Scientist: The target is bacterial thioredoxin: MAIQIVDDAGFRSKVLDSSQLVLVDFYADWCGPCKMMAPVLEKVADQFAGKVRFLKLNTDDSPQTAQDYQVRGIPTLLLFQAGQPIERKVGFINEAELTELIEKHVNPKG

The starting minibinder is: MRKLSMKELKEMMEDNRKNGIYPTPKYSVELLRSMSEDTRKFLAKNFPEEYKIMMKHLEEAERQ

The predicted pose of the binder on its target:
């Protein structure tokens, strides 16, 4: 599943106002670990299709949103629920770690 | 902005390398502008690939 880009102009409507969980990957084109993480995100996005919206934000093109969430290092993943960041992971994440991070919010224990 | 000691910089750069983290362009520029000449030489010697990226960010910022 191709992960769509969100920018400063679209962030409120696509992320903050979403009724779904939204995972946002803060990246840049020059960032090697960000590039290595892309296939991990695509694979996990397929796994959670219809449950979690996956977006990516280029920090060079959308500096306001990166600043608003105090993103000082990349890659950074933020998971949003009802307009609020509920998980933050700075640095490379593997498939198992990302799946676990998401599952605790999609399938909460009763 | 408080200057990082060489020890603090070393620890941050080691952690960044371990966890696959690169500072953003804005933070890279802030760090480099706060560094002494000796601290920059330490960074360049011990973290050459990271330094190259950070210096590219500084050069781009100064071209603006």
């Amino acid at each position: 599943m191709a992960i769509q880009i969100v920018d400063d102009a679209g962030f409120r409507s696509k992320v903050l106002d979403s009724s779904q969980l939204v995972l946002v990957d803060f990246y840049a084109d020059w960032c090697g670990p960000c590039k290595m993480m892309a296939p991990v995100l695509e694979k996990v996005a397929d796994q959670f299709a219809g449950k979690v919206r996956f977006l990516k934000l280029n920090t060079d093109d959308s500096p306001q949103t990166a600043q608003d969430y105090q993103v000082r290092g990349i890659p950074t993943l933020l998971l949003f629920q009802a307009g609020q960041p509920i998980e933050r992971k700075v640095g490379f994440i593997n498939e198992a770690e990302l799946t676990e991070l998401i599952e605790k919010h999609v399938n909460p224990k009763g | 902005m408080r200057k990082l000691s060489m020890k603090e910089l070393k620890e941050m750069m080691e952690d960044n390398r371990k966890n696959g983290i690169y500072p953003t362009p804005k933070y890279s520029v802030e760090l480099l502008r706060s560094m002494s000449e000796d601290t920059r030489k330490f960074l360049a010697k011990n973290f050459p690939e990271e330094y190259k990226i950070m210096m590219k960010h500084l050069e781009e910022a100064e071209r603006q």

Colleague: Every structure and every statement about binding here comes from computation, not measurement.

Scientist: The first step changes the binder's glycine 20 to serine, tyrosine 22 to leucine and tyrosine 27 to alanine. What happens?

Colleague: The design is predicted to bind much more weakly, with no reliable placement on the target. In the starting design, our reference, Tyr22 lies against the target's Trp30 and Pro33, and its backbone hydrogen-bonds to that of Ile74. Tyr27 rests on the target's Arg72, while Gly20 only grazes the surface. Losing both rings may matter, but the edits can't be judged separately.

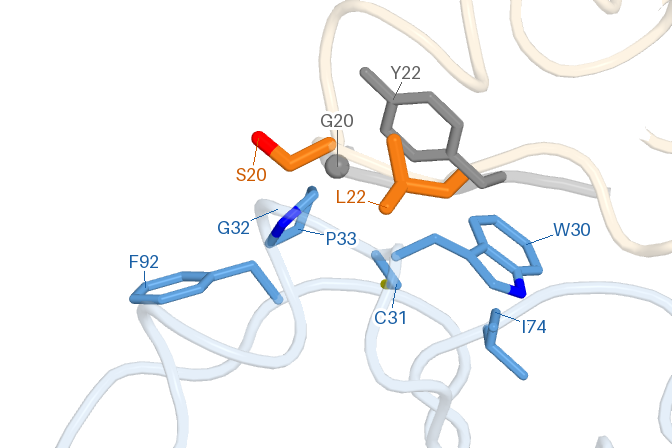
Tyrosine 22 to leucine and glycine 20 to serine, overlaid on the earlier pose near the target's Trp30, Pro33 and Phe92, with old side chains gray, new ones orange and target residues blue. These views use one predicted model apiece and draw its polar contacts as dashes; some don't hold up in repeat predictions, and the text doesn't count them.

Scientist: What about histidine 57 to arginine?

Colleague: Predicted affinity falls sharply. His57, in the binder's fourth helix, sits against the target's Trp30, and with arginine the model finds no convincing complex. A long, charged side chain may be a poor partner for that indole ring.

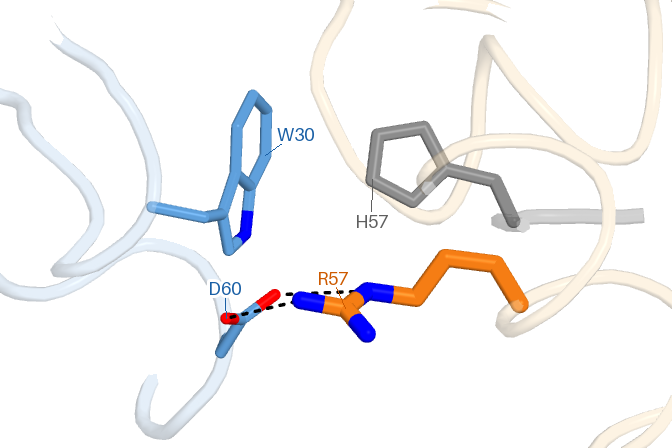
Histidine 57 to arginine, with the target's Trp30 and Asp60.

Scientist: And isoleucine 21 to leucine?

Colleague: That is predicted to impair binding severely. Ile21, in the binder loop that also holds Tyr22, nestles against the target's Gly73, Val90 and Gly91. Leucine is similarly hydrophobic but branches farther from the backbone. Shape may matter in this setting, though there is no trustworthy pose to show how.

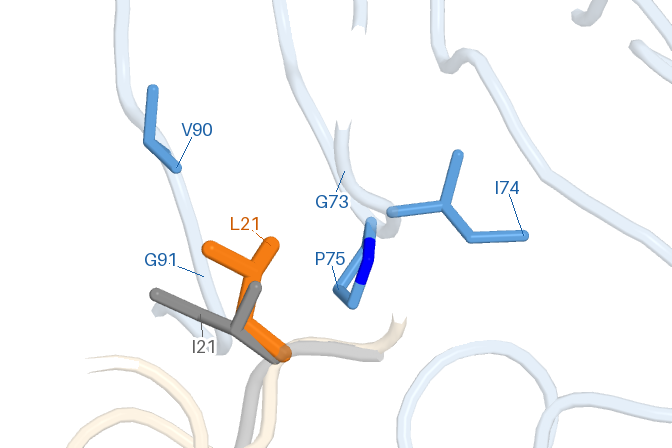
Isoleucine 21 to leucine, near the target's Gly73, Val90 and Gly91.

Scientist: How does tyrosine 27 to methionine fare?

Colleague: It is predicted to weaken binding greatly. Tyr27, in the binder's second helix, offers the target's Arg72 an aromatic face, a common partner for arginine. Methionine has neither a ring nor a negative charge, which might explain why the placement becomes uncertain.

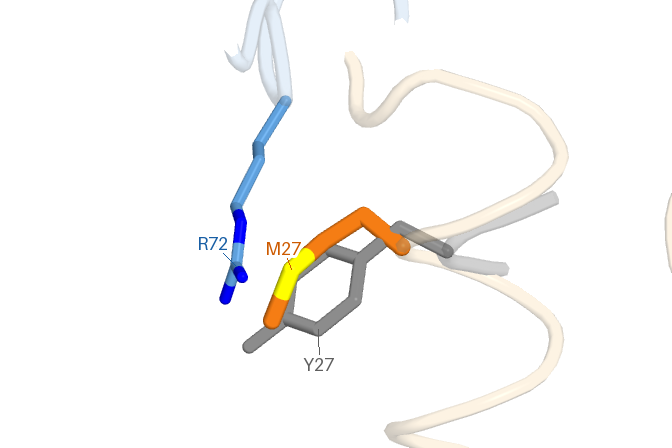
Tyrosine 27 to methionine, beside the target's Arg72.

Scientist: Then tyrosine 27 to aspartate?

Colleague: Predicted affinity again drops steeply, and no dependable pose emerges. Aspartate could in principle pair with the target's Arg72, but it may be too short to replace the contact the ring makes.

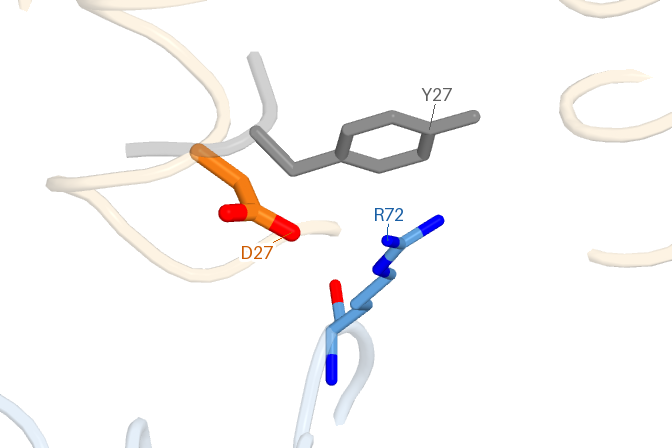
Tyrosine 27 to aspartate, beside the target's Arg72.

Scientist: What does tyrosine 22 to phenylalanine do?

Colleague: It is predicted to diminish binding. Only the hydroxyl goes, and Phe22 keeps both the packing on the target's Trp30 and Pro33 and the backbone bond to Ile74. The contacts don't explain the loss.

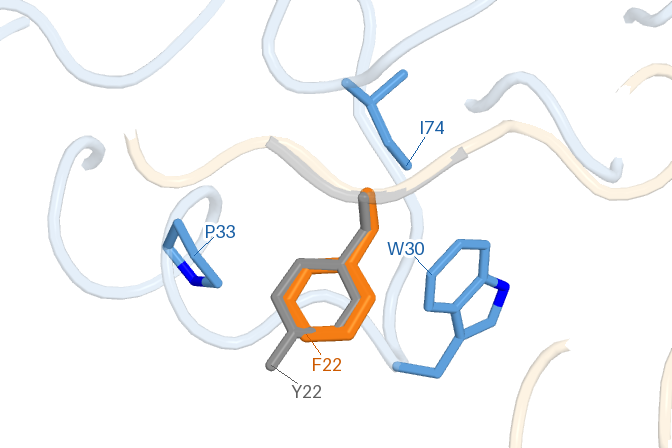
Tyrosine 22 to phenylalanine, with the target's Trp30, Pro33 and Ile74.

Scientist: And tyrosine 22 to tryptophan?

Colleague: Predicted binding is essentially unchanged, so the reference keeps tyrosine. Trp22 meets the same target residues and preserves the backbone bond. There seems to be room for a larger ring, but no reward for it.

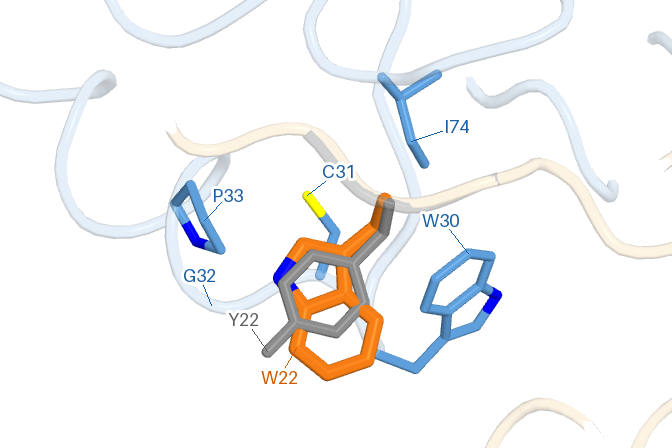
Tyrosine 22 to tryptophan, with the target's Trp30, Pro33 and Ile74.

Scientist: What comes of isoleucine 53 to valine?

Colleague: The variant is predicted to bind more weakly. Ile53, a helical turn from His57, also leans on the target's Trp30. Valine still reaches it but is one carbon smaller, so it probably covers the ring less well.

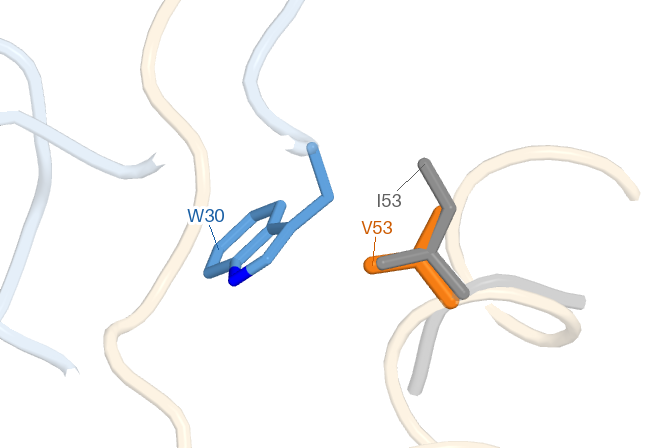
Isoleucine 53 to valine, against the target's Trp30.

Scientist: How about isoleucine 21 to threonine?

Colleague: Predicted affinity falls a long way, leaving no credible pose. Threonine keeps the branching near the backbone but is smaller and carries a hydroxyl. The target's patch of Gly73, Val90 and Gly91 plausibly prefers a larger, nonpolar group.

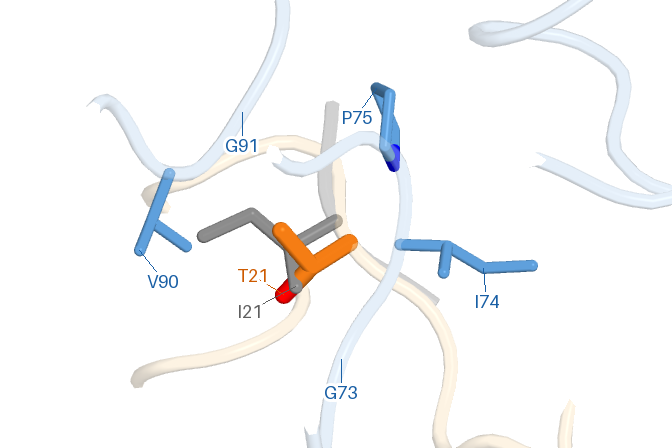
Isoleucine 21 to threonine, near the target's Gly73, Val90 and Gly91.

Scientist: What happens with proline 23 to arginine?

Colleague: It is predicted to impair binding heavily. Pro23, in the binder's loop, only brushes the target's Trp30, Arg72 and Gly73. A positive charge near Arg72 could be repelled, but the variant has no reliable pose, so that remains a guess.

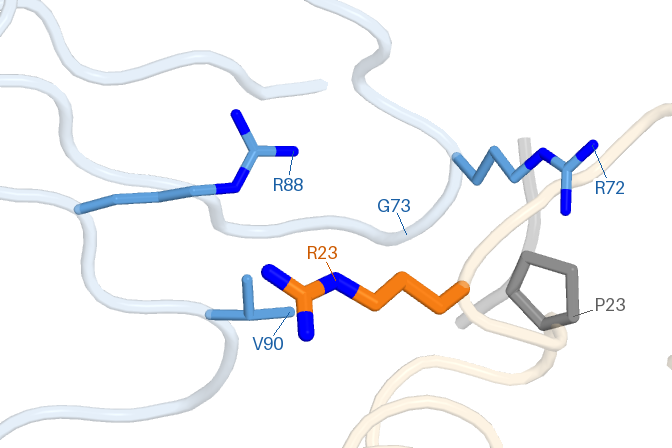
Proline 23 to arginine, overlaid on the earlier pose near the target's Arg72, Gly73, Arg88 and Val90.

Scientist: And tyrosine 22 to methionine?

Colleague: This edit is predicted to strengthen binding, and the variant becomes the reference. Met22 retains the target's Trp30 and Pro33 and the backbone bond to Ile74, and now also touches Cys31, part of thioredoxin's active site. A flexible, nonpolar chain may settle into this spot more closely than a rigid ring.

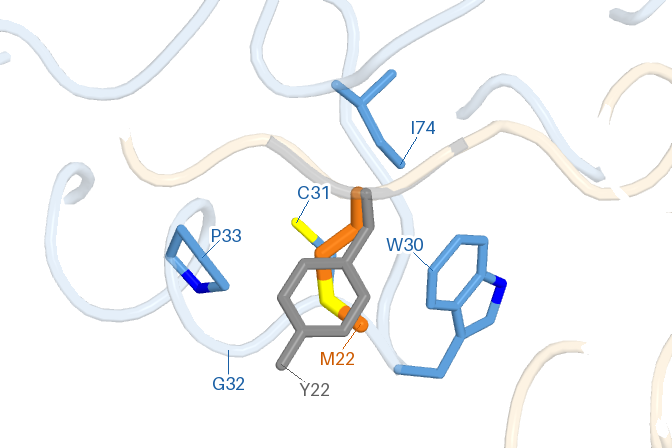
Tyrosine 22 to methionine, with the target's Trp30, Cys31, Pro33 and Ile74.

Scientist: With Met22 in place, what about proline 23 to leucine?

Colleague: Predicted affinity rises, and Leu23 joins the reference. Like proline, it only skims the target's Trp30, Arg72 and Gly73, so the contacts don't account for the gain. Freeing the loop from proline's ring without adding a charge may help.

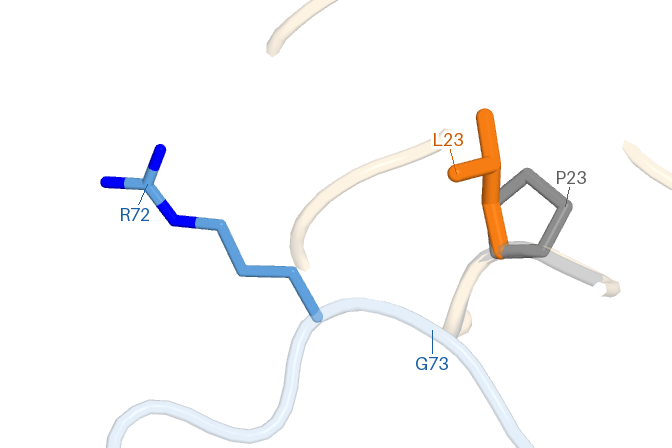
Proline 23 to leucine, near the target's Arg72 and Gly73.

Scientist: The next step combines proline 25 to alanine, tyrosine 27 to glutamate and glutamate 60 to lysine, all in the binder. What is the outcome?

Colleague: Together they are predicted to boost binding, and all three are carried forward. Pro25, in the second helix, lay against the target's Trp30, whereas Ala25 only lightly touches Trp30 and Asp60. Glu27 rests on the target's Arg72 as tyrosine did, bringing an opposite charge and more reach than aspartate. The binder's position 60, in the fourth helix, makes no lasting contact before or after.

Elsewhere, the binder's Gly20 gains a backbone hydrogen bond with the target's Phe92, and its Thr24 comes to rest on the target's Thr59. The loop may be better seated, but no single edit can take the credit.

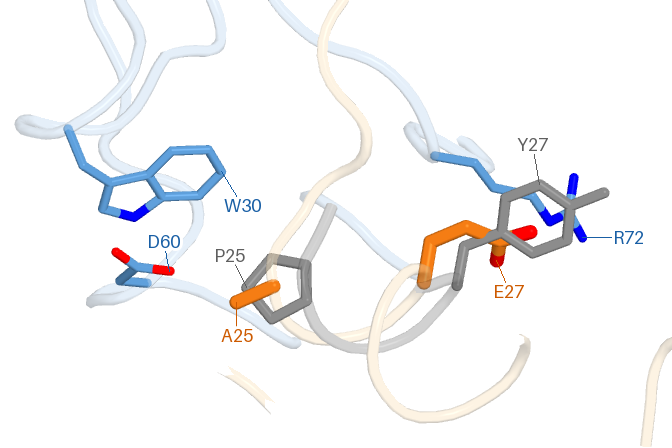
Proline 25 to alanine and tyrosine 27 to glutamate, with the target's Trp30, Asp60 and Arg72.

Scientist: What about isoleucine 21 to leucine, threonine 24 to arginine and histidine 57 to leucine together?

Colleague: Predicted affinity stays about level, and the reference stands. Leu21 keeps isoleucine's partners and adds the target's Ile74, while Leu57 takes over the contact with Trp30. In the loop, Thr24 lies against the target's Thr59, Val71 and Arg72, with a backbone bond to Arg72. Arg24 keeps that bond, packs along Thr59, Ala66, Arg72 and Ile74, and hydrogen-bonds to the backbone of Val71.

The added contacts bring no net gain, and the edits may offset one another. Leu21 is tolerated here, so its earlier cost seems to depend on the surrounding sequence.

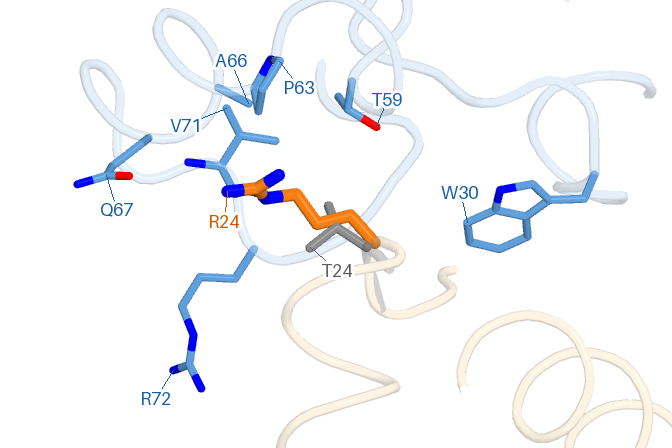
Threonine 24 to arginine, with the target's Thr59, Ala66, Val71 and Arg72.

Scientist: And threonine 24 to methionine alone?

Colleague: That is predicted to weaken binding. Met24 preserves threonine's contacts and also reaches the target's Ile74, but the binder's Lys26 loses a hydrogen bond it makes in the reference to the target's Gln67. The extra packing may not make up for that loss.

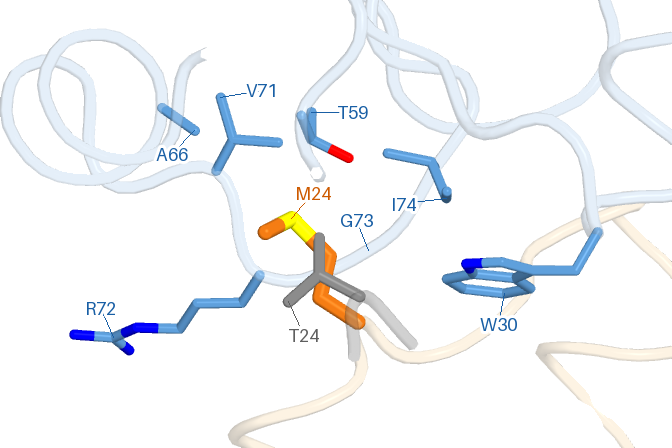
Threonine 24 to methionine, with the target's Thr59, Val71, Arg72 and Ile74.

Scientist: How does the design respond to methionine 22 to leucine, alanine 25 to aspartate and glutamate 27 to leucine?

Colleague: It is predicted to bind far more weakly. Leu22 makes the same contacts as methionine, and Leu27 still meets the target's Arg72, though without the complementary charge. Asp25 puts a negative charge close to the target's Asp60. The binder also loses Gly20's backbone bond to Phe92 and Thr24's contact with Thr59. Charge repulsion is a reasonable suspect, but this step doesn't isolate it.

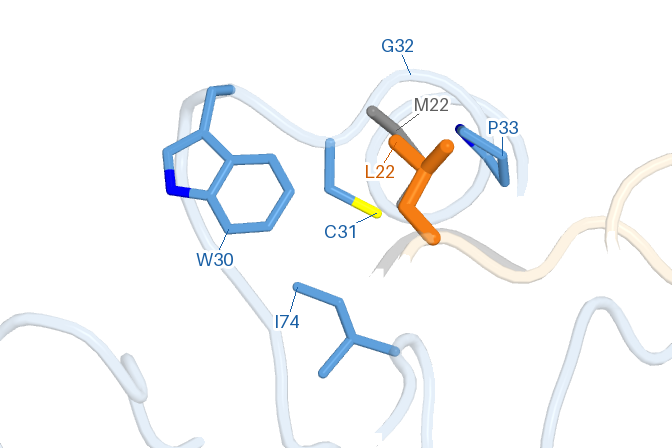
Methionine 22 to leucine, with the target's Trp30, Cys31, Pro33 and Ile74.

Scientist: What does methionine 22 to glutamate do?

Colleague: Predicted affinity plunges. Glu22 holds no stable contact with the target, so the packing on Trp30, Cys31 and Pro33 and the backbone bond to Ile74 are gone. The binder's Lys26 also lets go of Gln67. Burying a carboxylate against that nonpolar patch is probably too costly.

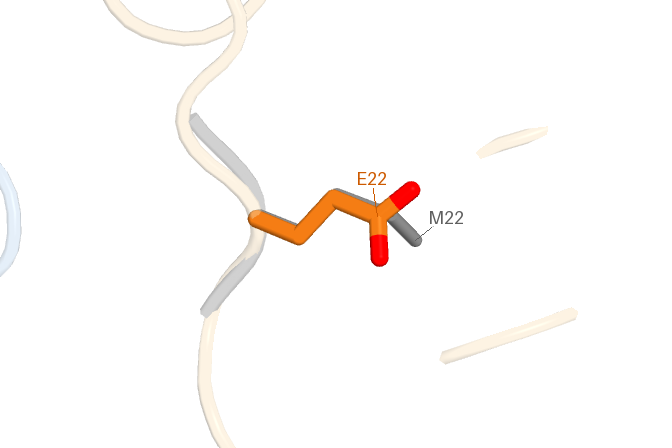
Methionine 22 to glutamate, with the old binder overlaid on the new pose and no target residue close enough to be drawn.

Scientist: And glycine 20 to lysine?

Colleague: Predicted binding hardly changes, and glycine stays. Lys20 lies against the target's Pro33 and Phe92 but lacks glycine's backbone bond to Phe92, and the binder's Ile53 comes off Trp30. The gains and losses appear to cancel.

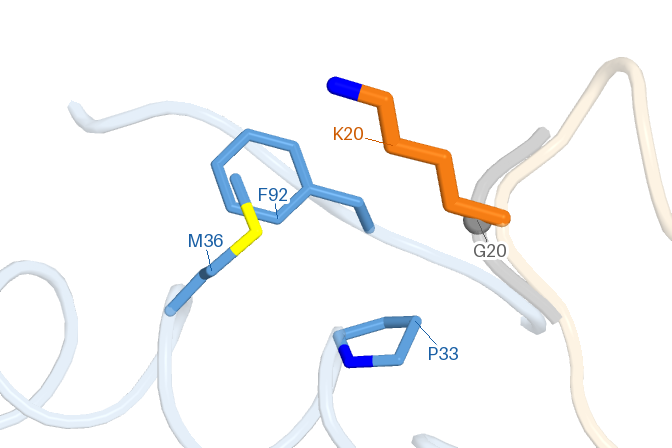
Glycine 20 to lysine, with the target's Pro33, Met36 and Phe92.

Scientist: Which design is best overall?

Colleague: The one carrying Met22, Leu23, Ala25, Glu27 and Lys60. It is predicted to bind much more tightly than the start, and its interface is modelled with confidence: MRKLSMKELKEMMEDNRKNGIMLTAKESVELLRSMSEDTRKFLAKNFPEEYKIMMKHLEKAERQ

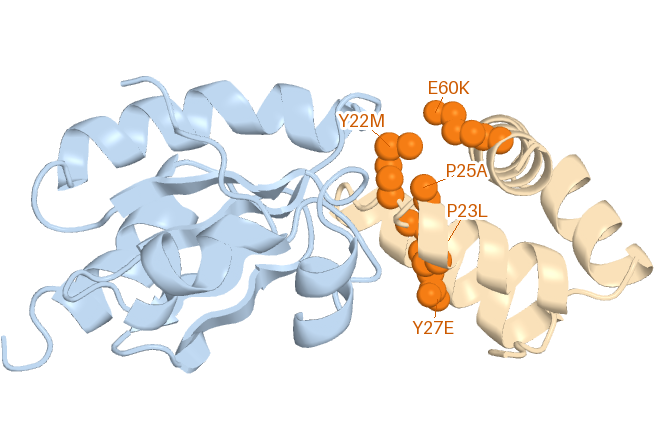
The final complex, with the target pale blue, the binder pale orange and the side chains that differ from the start as orange spheres.

Scientist: So what does this target want from a binder?

Colleague: The predictions favor a binder that lays its backbone along the target's loops, with hydrogen bonds from Asn19 and Gly20 to Phe92, from Met22 to Ile74 and from Thr24 to Arg72. Nonpolar side chains fill in around those bonds. Isoleucine is the safest choice at binder position 21, over the target's Gly73, Val90 and Gly91. Methionine does best at 22, against Trp30, Cys31 and Pro33, and leucine is preferred at 23. The binder's Ile53 and His57 cover Trp30 from the fourth helix.

On the polar side, the predictions favor keeping the binder's Thr24 and the bond from its Lys26 to the target's Gln67. Position 27, facing Arg72, accepts tyrosine or glutamate, the latter seen only together with Ala25 and Lys60.

They disfavor glutamate at binder position 22, threonine at 21, valine at 53, arginine at 23 or 57, and methionine or aspartate at 27. Less certainly, they argue against an acid at 25, next to the target's Asp60. Added contacts are no guarantee of a predicted gain, particularly when an existing hydrogen bond is lost along the way.